Antibody substitutions against a SpoVG family protein

The target was a SpoVG family protein from the Microgenomates group: MEMRDVKIKVFIKDKGNLIANANVSINTVLFSFVTIKGFQIWKSDRFNERLQEQVNITPPTKQTYGRYTPQVFFEDKNKWFELEQMVYDAFNTERQKGNSKPATEEVNIDDIPDNL

The starting antibody Fv, with heavy and light chains each numbered sequentially: VH: EVQLQESGPSLVKPSQTLSLTCSVTGDSVSSGSWSWIRKFPGNKLEYMGYISSDGTPSYHPSLKSRISITRDTSKNQYYLQLNSVTTEDTATYYCARSSLDYWGQGTSVTVSS VL: DIVLTQSPATLSVTPGDSVSLSCRASQSVMFSLHWYQQKSHESPRLLIKYADDLESGIPSRFSGSGSGTDFTLSINSVETEDFGMYFCQQDFFFPLTFGGGTKLEIK

Predicted structure:
């Protein structure tokens, strides 16, 4: 990781295609740490070449009538991919803890990539 | 090098089932995800669905009621069945690795009386 | 489903011209937009992945740009082998969808 300017907290899910949520805190010049909640990690039928796994990582989205829109947009593709990797790395670390303990967290039954 | 090849009938009558085979070499059907895509007259491409590495299929919602995608890992093949075809199913059918980086040559299927 | 609208539908050019093909998505697909070429009687060939990543083996005269809803495929100095159909494709949302295509033809 670059400077300690990004903090990520992952919440493993064990139901359906949504396999985790993540909250991403970014240290900003103007406002100190700003936390963006609701990043999602989905099982995917597409192999993600950067992450070397069949997962899809999305920023928070809002669904309206079968359409969904990211609520946060990263204007630089490479910076988005760096953040994607950080989220995946945090997910991987948290997932490895779960391999030694049963998952006890209640899983939301909505398995689609939106929060509506 | 990954190679895919479609095979099956070029003519199918309305109301019948279209059955196609994709033969894969240079990769294992059991270790990846494999797709079917079709191109209609007029150059419209439609993603039909895939079968995942664990054998679970997923289908385009418009085809869900009449499509089946299956595989035989011992033959390194996967298959498309499309039931109750109409003339609107006339298209060139492609198999592809789901990353869509390797495609078969395509097979032209006409649905006609 | 995400609708990808490609323009122009047909683009007539002379070899050596430089061209740009447009793809507009009905909602943001972030960077998950890919470009394919399909020549007559051939299967589609992946050119560009993730908006601007040139696929291995594709000539450097091809390039991509854009994000969100607006994407461009550019061909610098079109060669005779470049004539054919060009499709964009998104895989940010299931199901995967393709654009209607742009035909690149000789003037």
């Amino acid at each position: 990781m670059e400077m300690r300017d990004v903090k990520i907290k992952v919440f493993i899910k064990d139901k359906g295609n949504l396999i985790a949520n993540a909250n991403v805190s970014i240290n900003t010049v103007l406002f100190s740490f700003v936390t963006i909640k609701g990043f999602q990690i989905w099982k995917s039928d597409r192999f993600n070449e950067r992450l070397q796994e069949q997962v899809n990582i999305t920023p928070p989205t809002k669904q309206t009538y079968g359409r969904y829109t990211p609520q946060v947009f990263f204007e630089d593709k490479n910076k988005w991919f760096e953040l994607e990797q950080m989220v995946y790395d945090a997910f991987n670390t948290e997932r490895q803890k779960g391999n030694s303990k049963p998952a006890t967290e209640e899983v939301n039954i909505d398995d689609i990539p939106d929060n509506l | 090098e990954v190679q895919l090849q479609e095979s099956g009938p070029s003519l199918v009558k309305p109301s019948q089932t279209l059955s196609l085979t994709c033969s894969v070499t240079g990769d294992s059907v059991s270790s990846g995800s494999w797709s079917w895509i079709r191109k209609f007259p007029g150059n419209k491409l439609e993603y039909m669905g895939y079968i995942s590495s664990d054998g679970t299929p997923s289908y385009h919602p418009s085809l869900k009621s009449r499509i089946s995608i299956t595989r035989d890992t011992s033959k390194n093949q996967y298959y498309l069945q499309l039931n109750s075809v109409t003339t609107e199913d006339t298209a060139t059918y492609y198999c592809a690795r789901s990353s869509l980086d390797y495609w078969g040559q395509g097979t032209s299927v006409t649905v006609s009386s | 489903d995400i609708v990808l609208t490609q323009s122009p539908a047909t683009l007539s050019v002379t070899p050596g011209d430089s061209v740009s093909l447009s793809c507009r998505a009905s909602q943001s697909v972030m960077f998950s937009l890919h470009w394919y070429q399909q020549k007559s009687h051939e299967s589609p060939r992946l050119l560009i992945k993730y908006a601007d990543d040139l696929e291995s083996g594709i000539p450097s005269r091809f390039s991509g740009s854009g994000s969100g809803t607006d994407f461009t495929l550019s061909i610098n100095s079109v060669e005779t082998e470049d004539f054919g159909m060009y499709f964009c494709q998104q895989d940010f949302f299931f199901p995967l969808t393709f654009g209607g295509g742009t035909k690149l033809e000789i003037k």

All structures and outcomes described here were computed predictions, and none was tested by experiment.

Trial 1. Heavy Y50R replaced a CDR-H2 tyrosine that lay against target D45. The variant was expected to be a weaker binder than the starting design, which remained the incumbent. It could not be placed reliably on the target. An opposite charge near the aspartate was apparently no substitute for the ring.

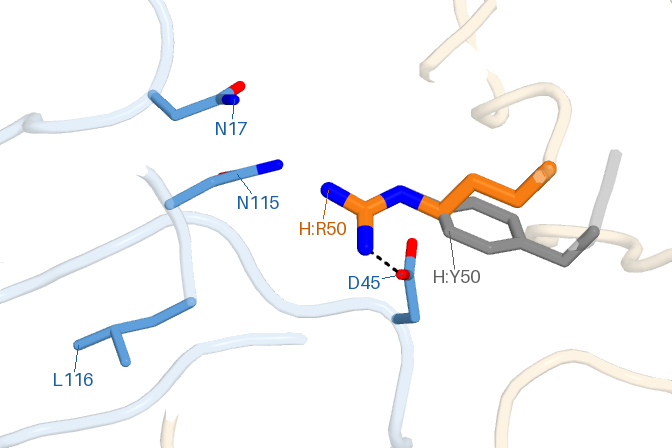
Heavy Y50R near target N17 and D45, with the old side chain in gray, the new one in orange and target residues in blue. The close-ups each come from a single predicted structure, whose polar contacts are dashed; the text follows the consensus of the predictions, so the two can differ.

Trial 2. Light F31L altered a CDR-L1 phenylalanine resting on target D76, K77 and W80. The prediction was for a weaker binder, with no well-defined binding geometry. Leucine is also hydrophobic, so the flat aromatic face may have been what suited the target's tryptophan and lysine.

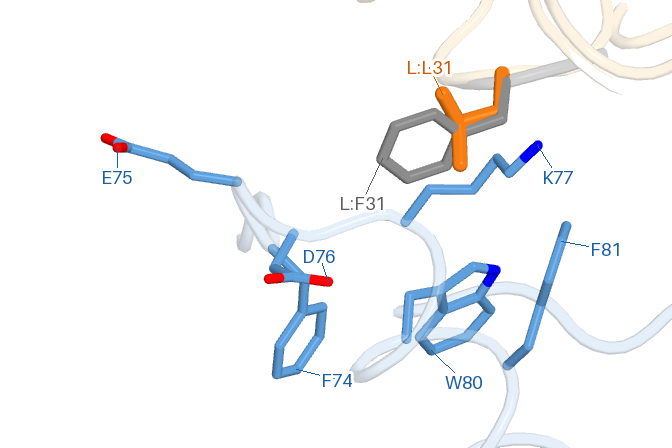
Light F31L beside target D76, K77 and W80.

Trial 3. Light Y50F/D52Y/F92W spanned CDR-L2 and CDR-L3. Light Y50 had touched target F81 and hydrogen-bonded through its backbone to target K77, light D52 had formed a salt bridge with that lysine, and light F92 had met target T58 and P70. This combination was expected to bind more weakly. Its placement was uncertain, and although losing the salt bridge was a plausible cost, no substitution could be singled out.

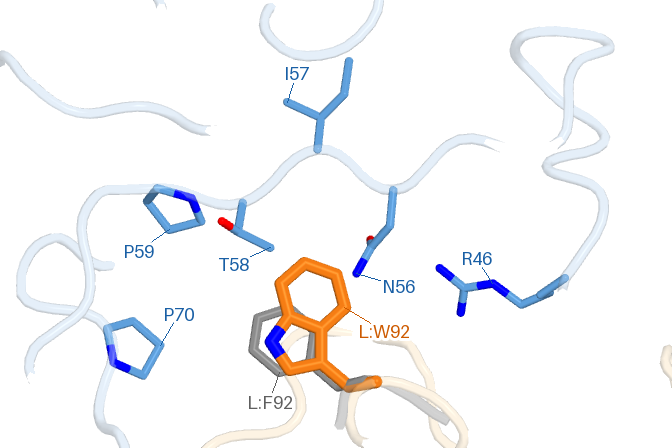
Light F92W with target N56, T58 and P70.

Trial 4. Heavy S53Y was combined with light Y50R/D91Y. The serine had grazed target Q54, the tyrosine had contacted target K77 and F81, and the aspartate had formed a salt bridge with target R46. A weaker binder was predicted, without a dependable model of the complex. Adding positive charge and removing negative charge near two basic target residues may have contributed.

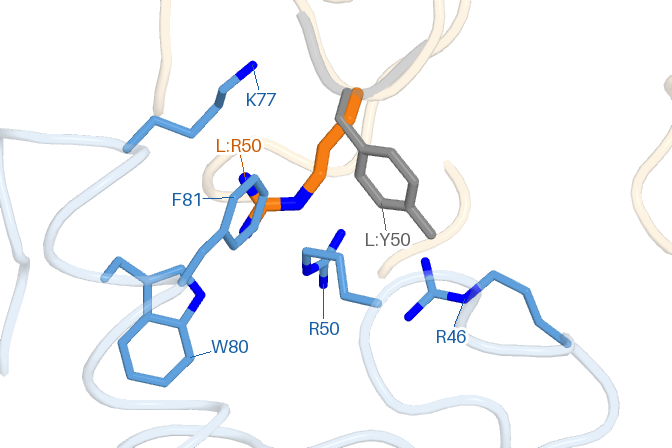
Light Y50R among target R46, R50, K77 and F81.

Trial 5. Heavy Y50D put an aspartate in place of the ring that met target D45. The variant was expected to be a weaker binder, and its contacts could not be assigned. Repulsion was possible, but since arginine had also fared poorly, loss of the ring was the simpler explanation.

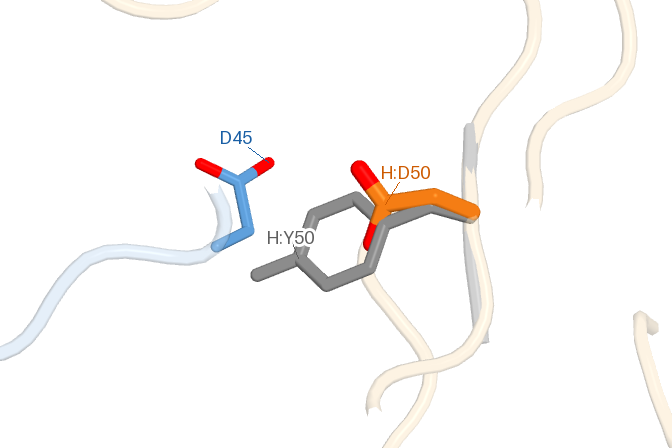
Heavy Y50D next to target D45.

Trial 6. Heavy S98D changed a CDR-H3 serine in marginal contact with target D45. Predicted binding weakened. No reliable arrangement emerged, though bringing two carboxylates together was a likely penalty.

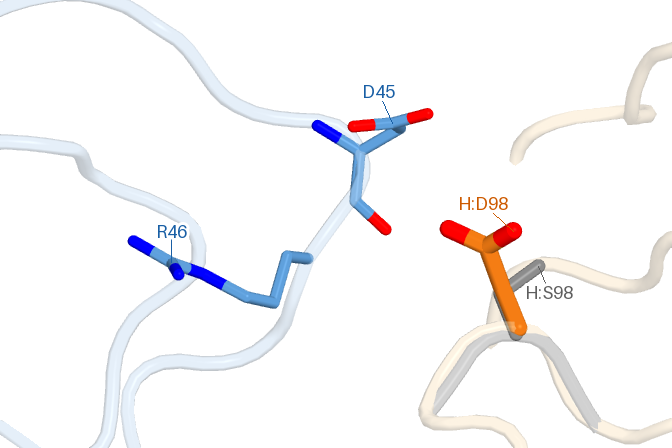
Heavy S98D near target D45 and R46.

Trial 7. Heavy Y50I/S53N accompanied light F31L. The heavy residues had leaned on target D45 and brushed target Q54, respectively, while light F31 had covered target D76, K77 and W80. The result was expected to be a weaker binder, and its orientation was unresolved. Light F31L had been unfavorable alone, so little could be inferred about the other two.

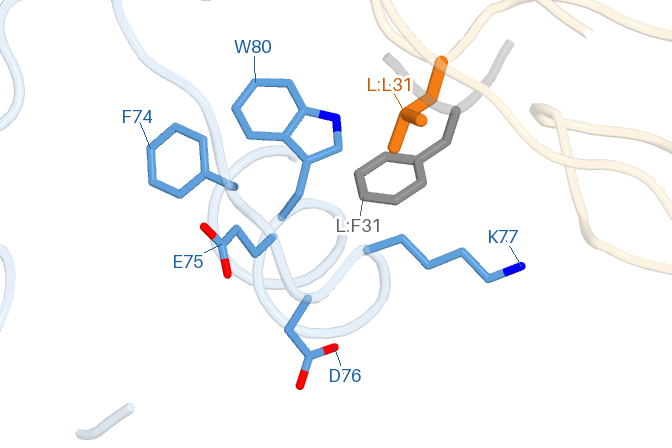
Light F31L with target F74, D76, K77 and W80.

Trial 8. Light F93M replaced a CDR-L3 ring that lay on target Y68. Expected binding was about the same, and the starting design stayed the incumbent. Methionine kept the contact, suggesting that a flexible nonpolar chain could serve here as well as a ring.

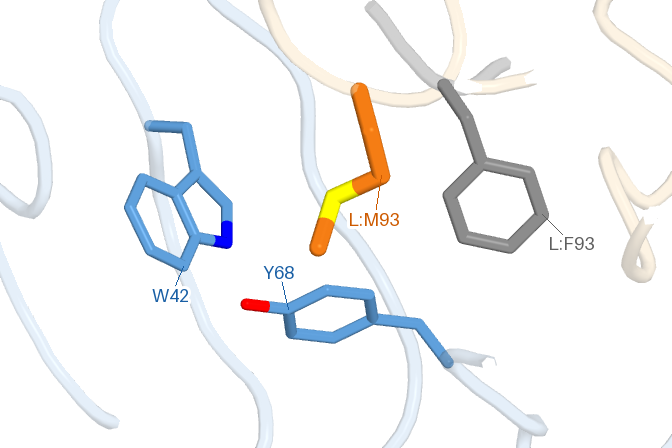
Light F93M beside target W42 and Y68.

Trial 9. Light F31E introduced an acid where phenylalanine had met target D76, K77 and W80. It was expected to give a weaker binder, for which no trustworthy geometry was found. Any attraction to the lysine was probably outweighed by the missing ring or the nearby aspartate.

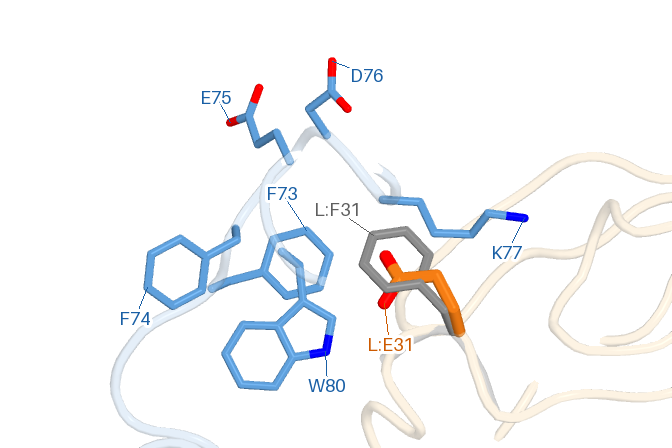
Light F31E among target E75, D76, K77 and W80.

Trial 10. Light F94M exchanged a CDR-L3 phenylalanine that only skimmed target D45. The variant was expected to be a far stronger binder and became the incumbent. Methionine lay along target K43, S44 and D45. Heavy Y47 gained a hydrogen bond to the backbone of target D45, heavy Y50 reached target Q54, and the backbones of heavy S98 and target F47 became hydrogen-bonded. The flexible side chain probably let this stretch of the target settle against both antibody chains.

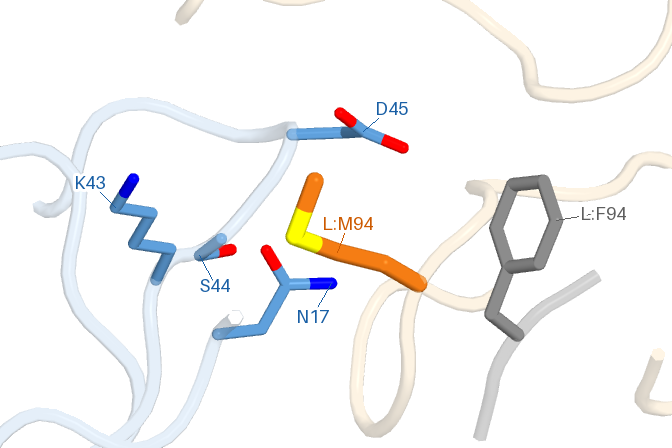
Light F94M with target K43, S44 and D45.

Trial 11. Light F92Y added a hydroxyl to a residue that touched target T58 and P70 and hydrogen-bonded through its backbone to target N56. A stronger binder was predicted, and the substitution was carried forward. Tyrosine kept the contacts with target N56 and T58 but not P70, while light F93 gained one with target L116. The hydroxyl had no evident partner, so the contacts did not clearly explain the gain.

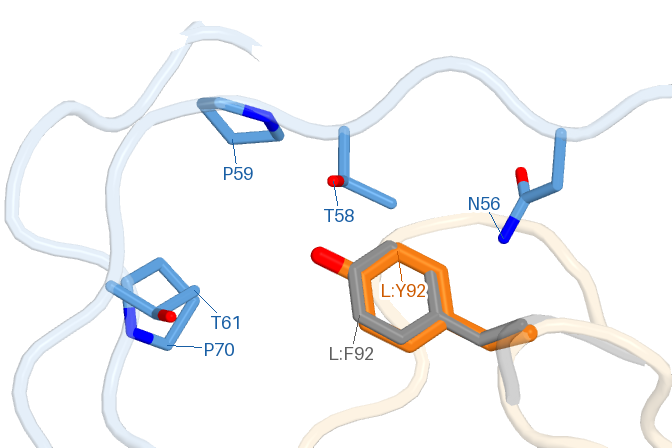
Light F92Y near target N56, T58 and P70.

Trial 12. Light F31Y/S32N/D91S altered CDR-L1 and CDR-L3. In the incumbent, light F31 lay on target K77 and W80, light S32 had no consistent partner, and light D91 rested against target R46. Expected to be a stronger binder, this variant became the new incumbent. Light Y31 kept both ring contacts, added target F73 and hydrogen-bonded to the backbone of target F74 and E75. Light N32 hydrogen-bonded to target N56, and light S91 still met target R46. Elsewhere, light Y50 reached target R50, light S67 met target F73, and light F93 traded target L116 for W42. The added hydrogen bonds plausibly helped, but none of the three substitutions was tested alone.

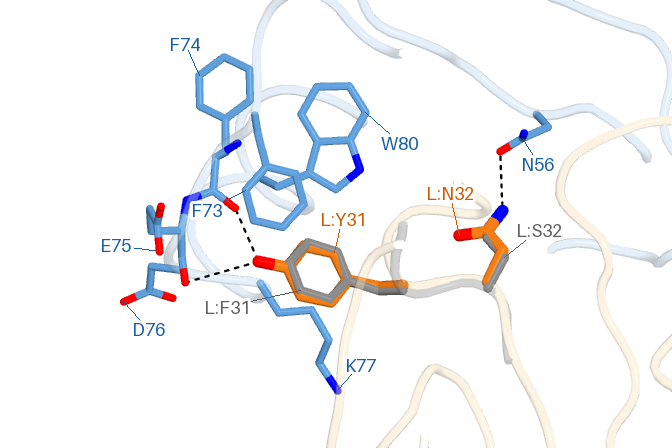
Light F31Y/S32N with target N56, F73, F74, E75 and W80.

Trial 13. Light L96F enlarged a CDR-L3 leucine that touched target D45 and bonded to it through the backbone. The variant was expected to be a far weaker binder. Phenylalanine contacted target D45 and R46, but the hydrogen bond disappeared, as did the heavy-chain contacts gained in trial 10. The bulkier ring probably pushed the target loop away from the heavy chain.

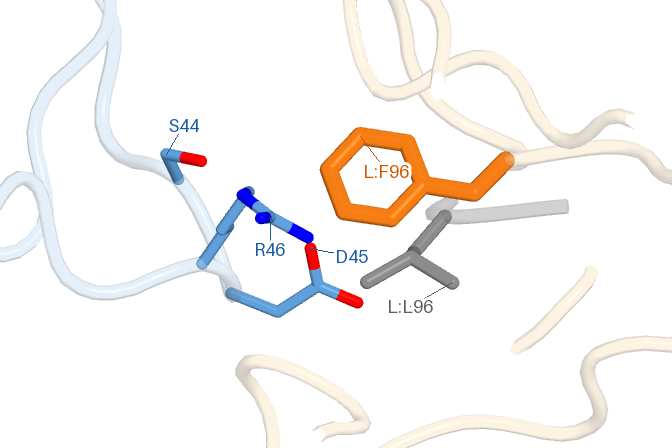
Light L96F beside target S44, D45 and R46.

Trial 14. Light D52N/D53Y/Y92S replaced both CDR-L2 aspartates that formed salt bridges with target K77, along with the tyrosine contacting target N56 and T58. Predicted binding was much weaker. Light N52 hydrogen-bonded to target K77, and light Y53 lay against target K77 and F81 and bonded to N78. Light S92 kept its backbone bond to target N56 but lost T58, and several contacts shifted elsewhere. The new neutral interactions apparently could not make up for the lost salt bridges, the lost ring, or both.

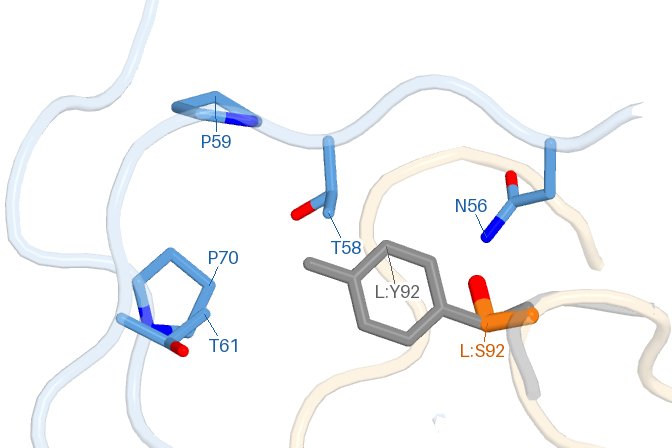
Light Y92S near target N56, T58 and P59.

Trial 15. Light K49L changed a framework lysine that by now only brushed target R46 and E49. The variant was expected to bind about as well as the incumbent, which was retained. Leucine made glancing contact with target R46 and K77, and heavy S99 lost its backbone hydrogen bond to target R46. The lysine's charge seemed dispensable.

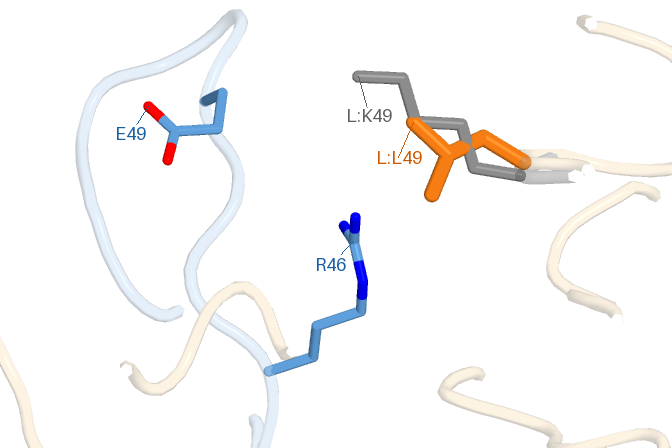
Light K49L with target R46 and E49.

Trial 16. Heavy Y50H placed a smaller ring where tyrosine touched target D45 and Q54. No appreciable change in binding was predicted, and the incumbent stood. Histidine gave up target D45 but lay against Q54 and hydrogen-bonded to it. A polar aromatic ring may have been sufficient, although arginine and aspartate had been tested in a different background.

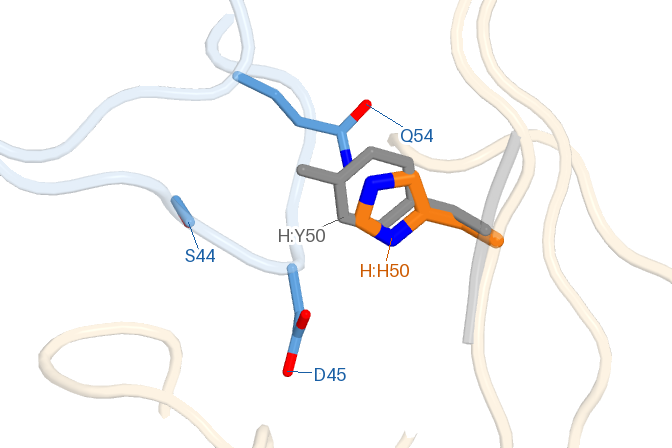
Heavy Y50H near target D45 and Q54.

Trial 17. Heavy S99T added a methyl group to a CDR-H3 serine that touched target E49 and hydrogen-bonded through its backbone to target R46. Expected to be a comparable binder, the variant was not adopted. Threonine preserved both interactions and also met target F47, a contact that seemed to add little.

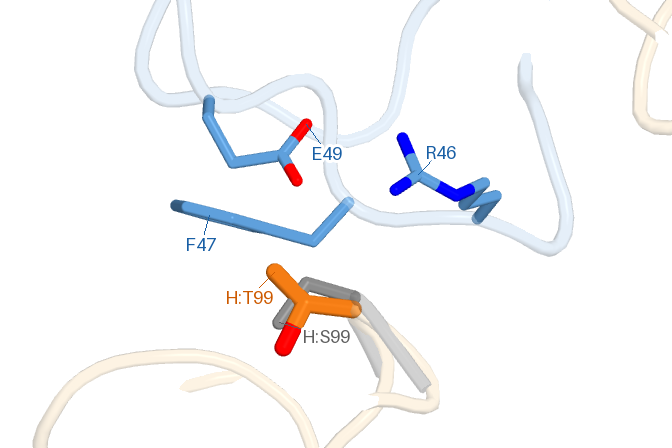
Heavy S99T beside target R46, F47 and E49.

Trial 18. Heavy S35G removed a CDR-H1 side chain that scarcely reached target D45. Predicted binding was essentially unchanged, leaving the incumbent in place. Glycine had no persistent target contact, while light F93 gained one with target T58. The serine had probably contributed little.

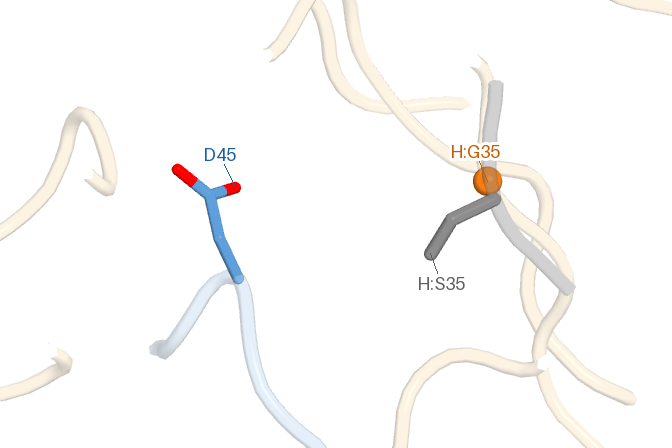
Heavy S35G near target D45.

The best design was the incumbent from trial 12, which carried light F31Y/S32N/D91S/F92Y/F94M and an unchanged heavy chain. It was expected to be a far stronger binder than the starting design.

Its sequence was: VH: EVQLQESGPSLVKPSQTLSLTCSVTGDSVSSGSWSWIRKFPGNKLEYMGYISSDGTPSYHPSLKSRISITRDTSKNQYYLQLNSVTTEDTATYYCARSSLDYWGQGTSVTVSS VL: DIVLTQSPATLSVTPGDSVSLSCRASQSVMYNLHWYQQKSHESPRLLIKYADDLESGIPSRFSGSGSGTDFTLSINSVETEDFGMYFCQQSYFMPLTFGGGTKLEIK

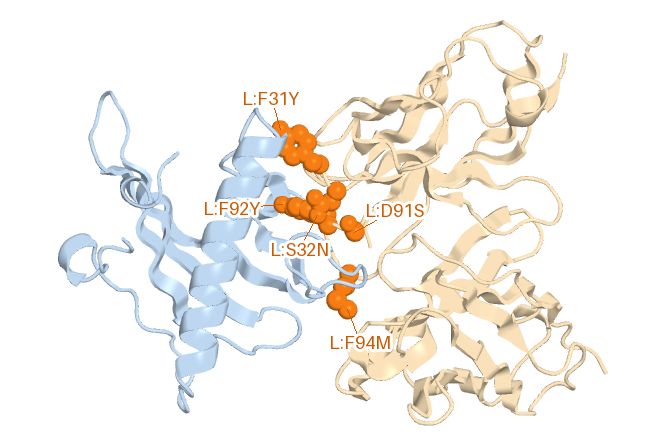
The final complex, with the target in pale blue, the antibody in pale orange and the substituted side chains as orange spheres.

The predictions favored a close fit around target K43 to F47, with flexible methionine at light 94, leucine at light 96, and hydrogen bonds from heavy Y47, S98 and S99. They also favored an aromatic residue at light 31 against target K77 and W80, best as tyrosine together with light N32 and S91. Tyrosine was preferred at light 92 beside target T58, and either tyrosine or histidine suited heavy 50 near target Q54. The aspartates at light 52 and 53, paired with target K77, appeared worth keeping, although they were only changed in combinations. Light 49 and 93 and heavy 35 and 99 tolerated the substitutions tried. The predictions disfavored phenylalanine at light 94 or 96, leucine or glutamate at light 31, arginine or aspartate at heavy 50, and an acid at heavy 98 near target D45.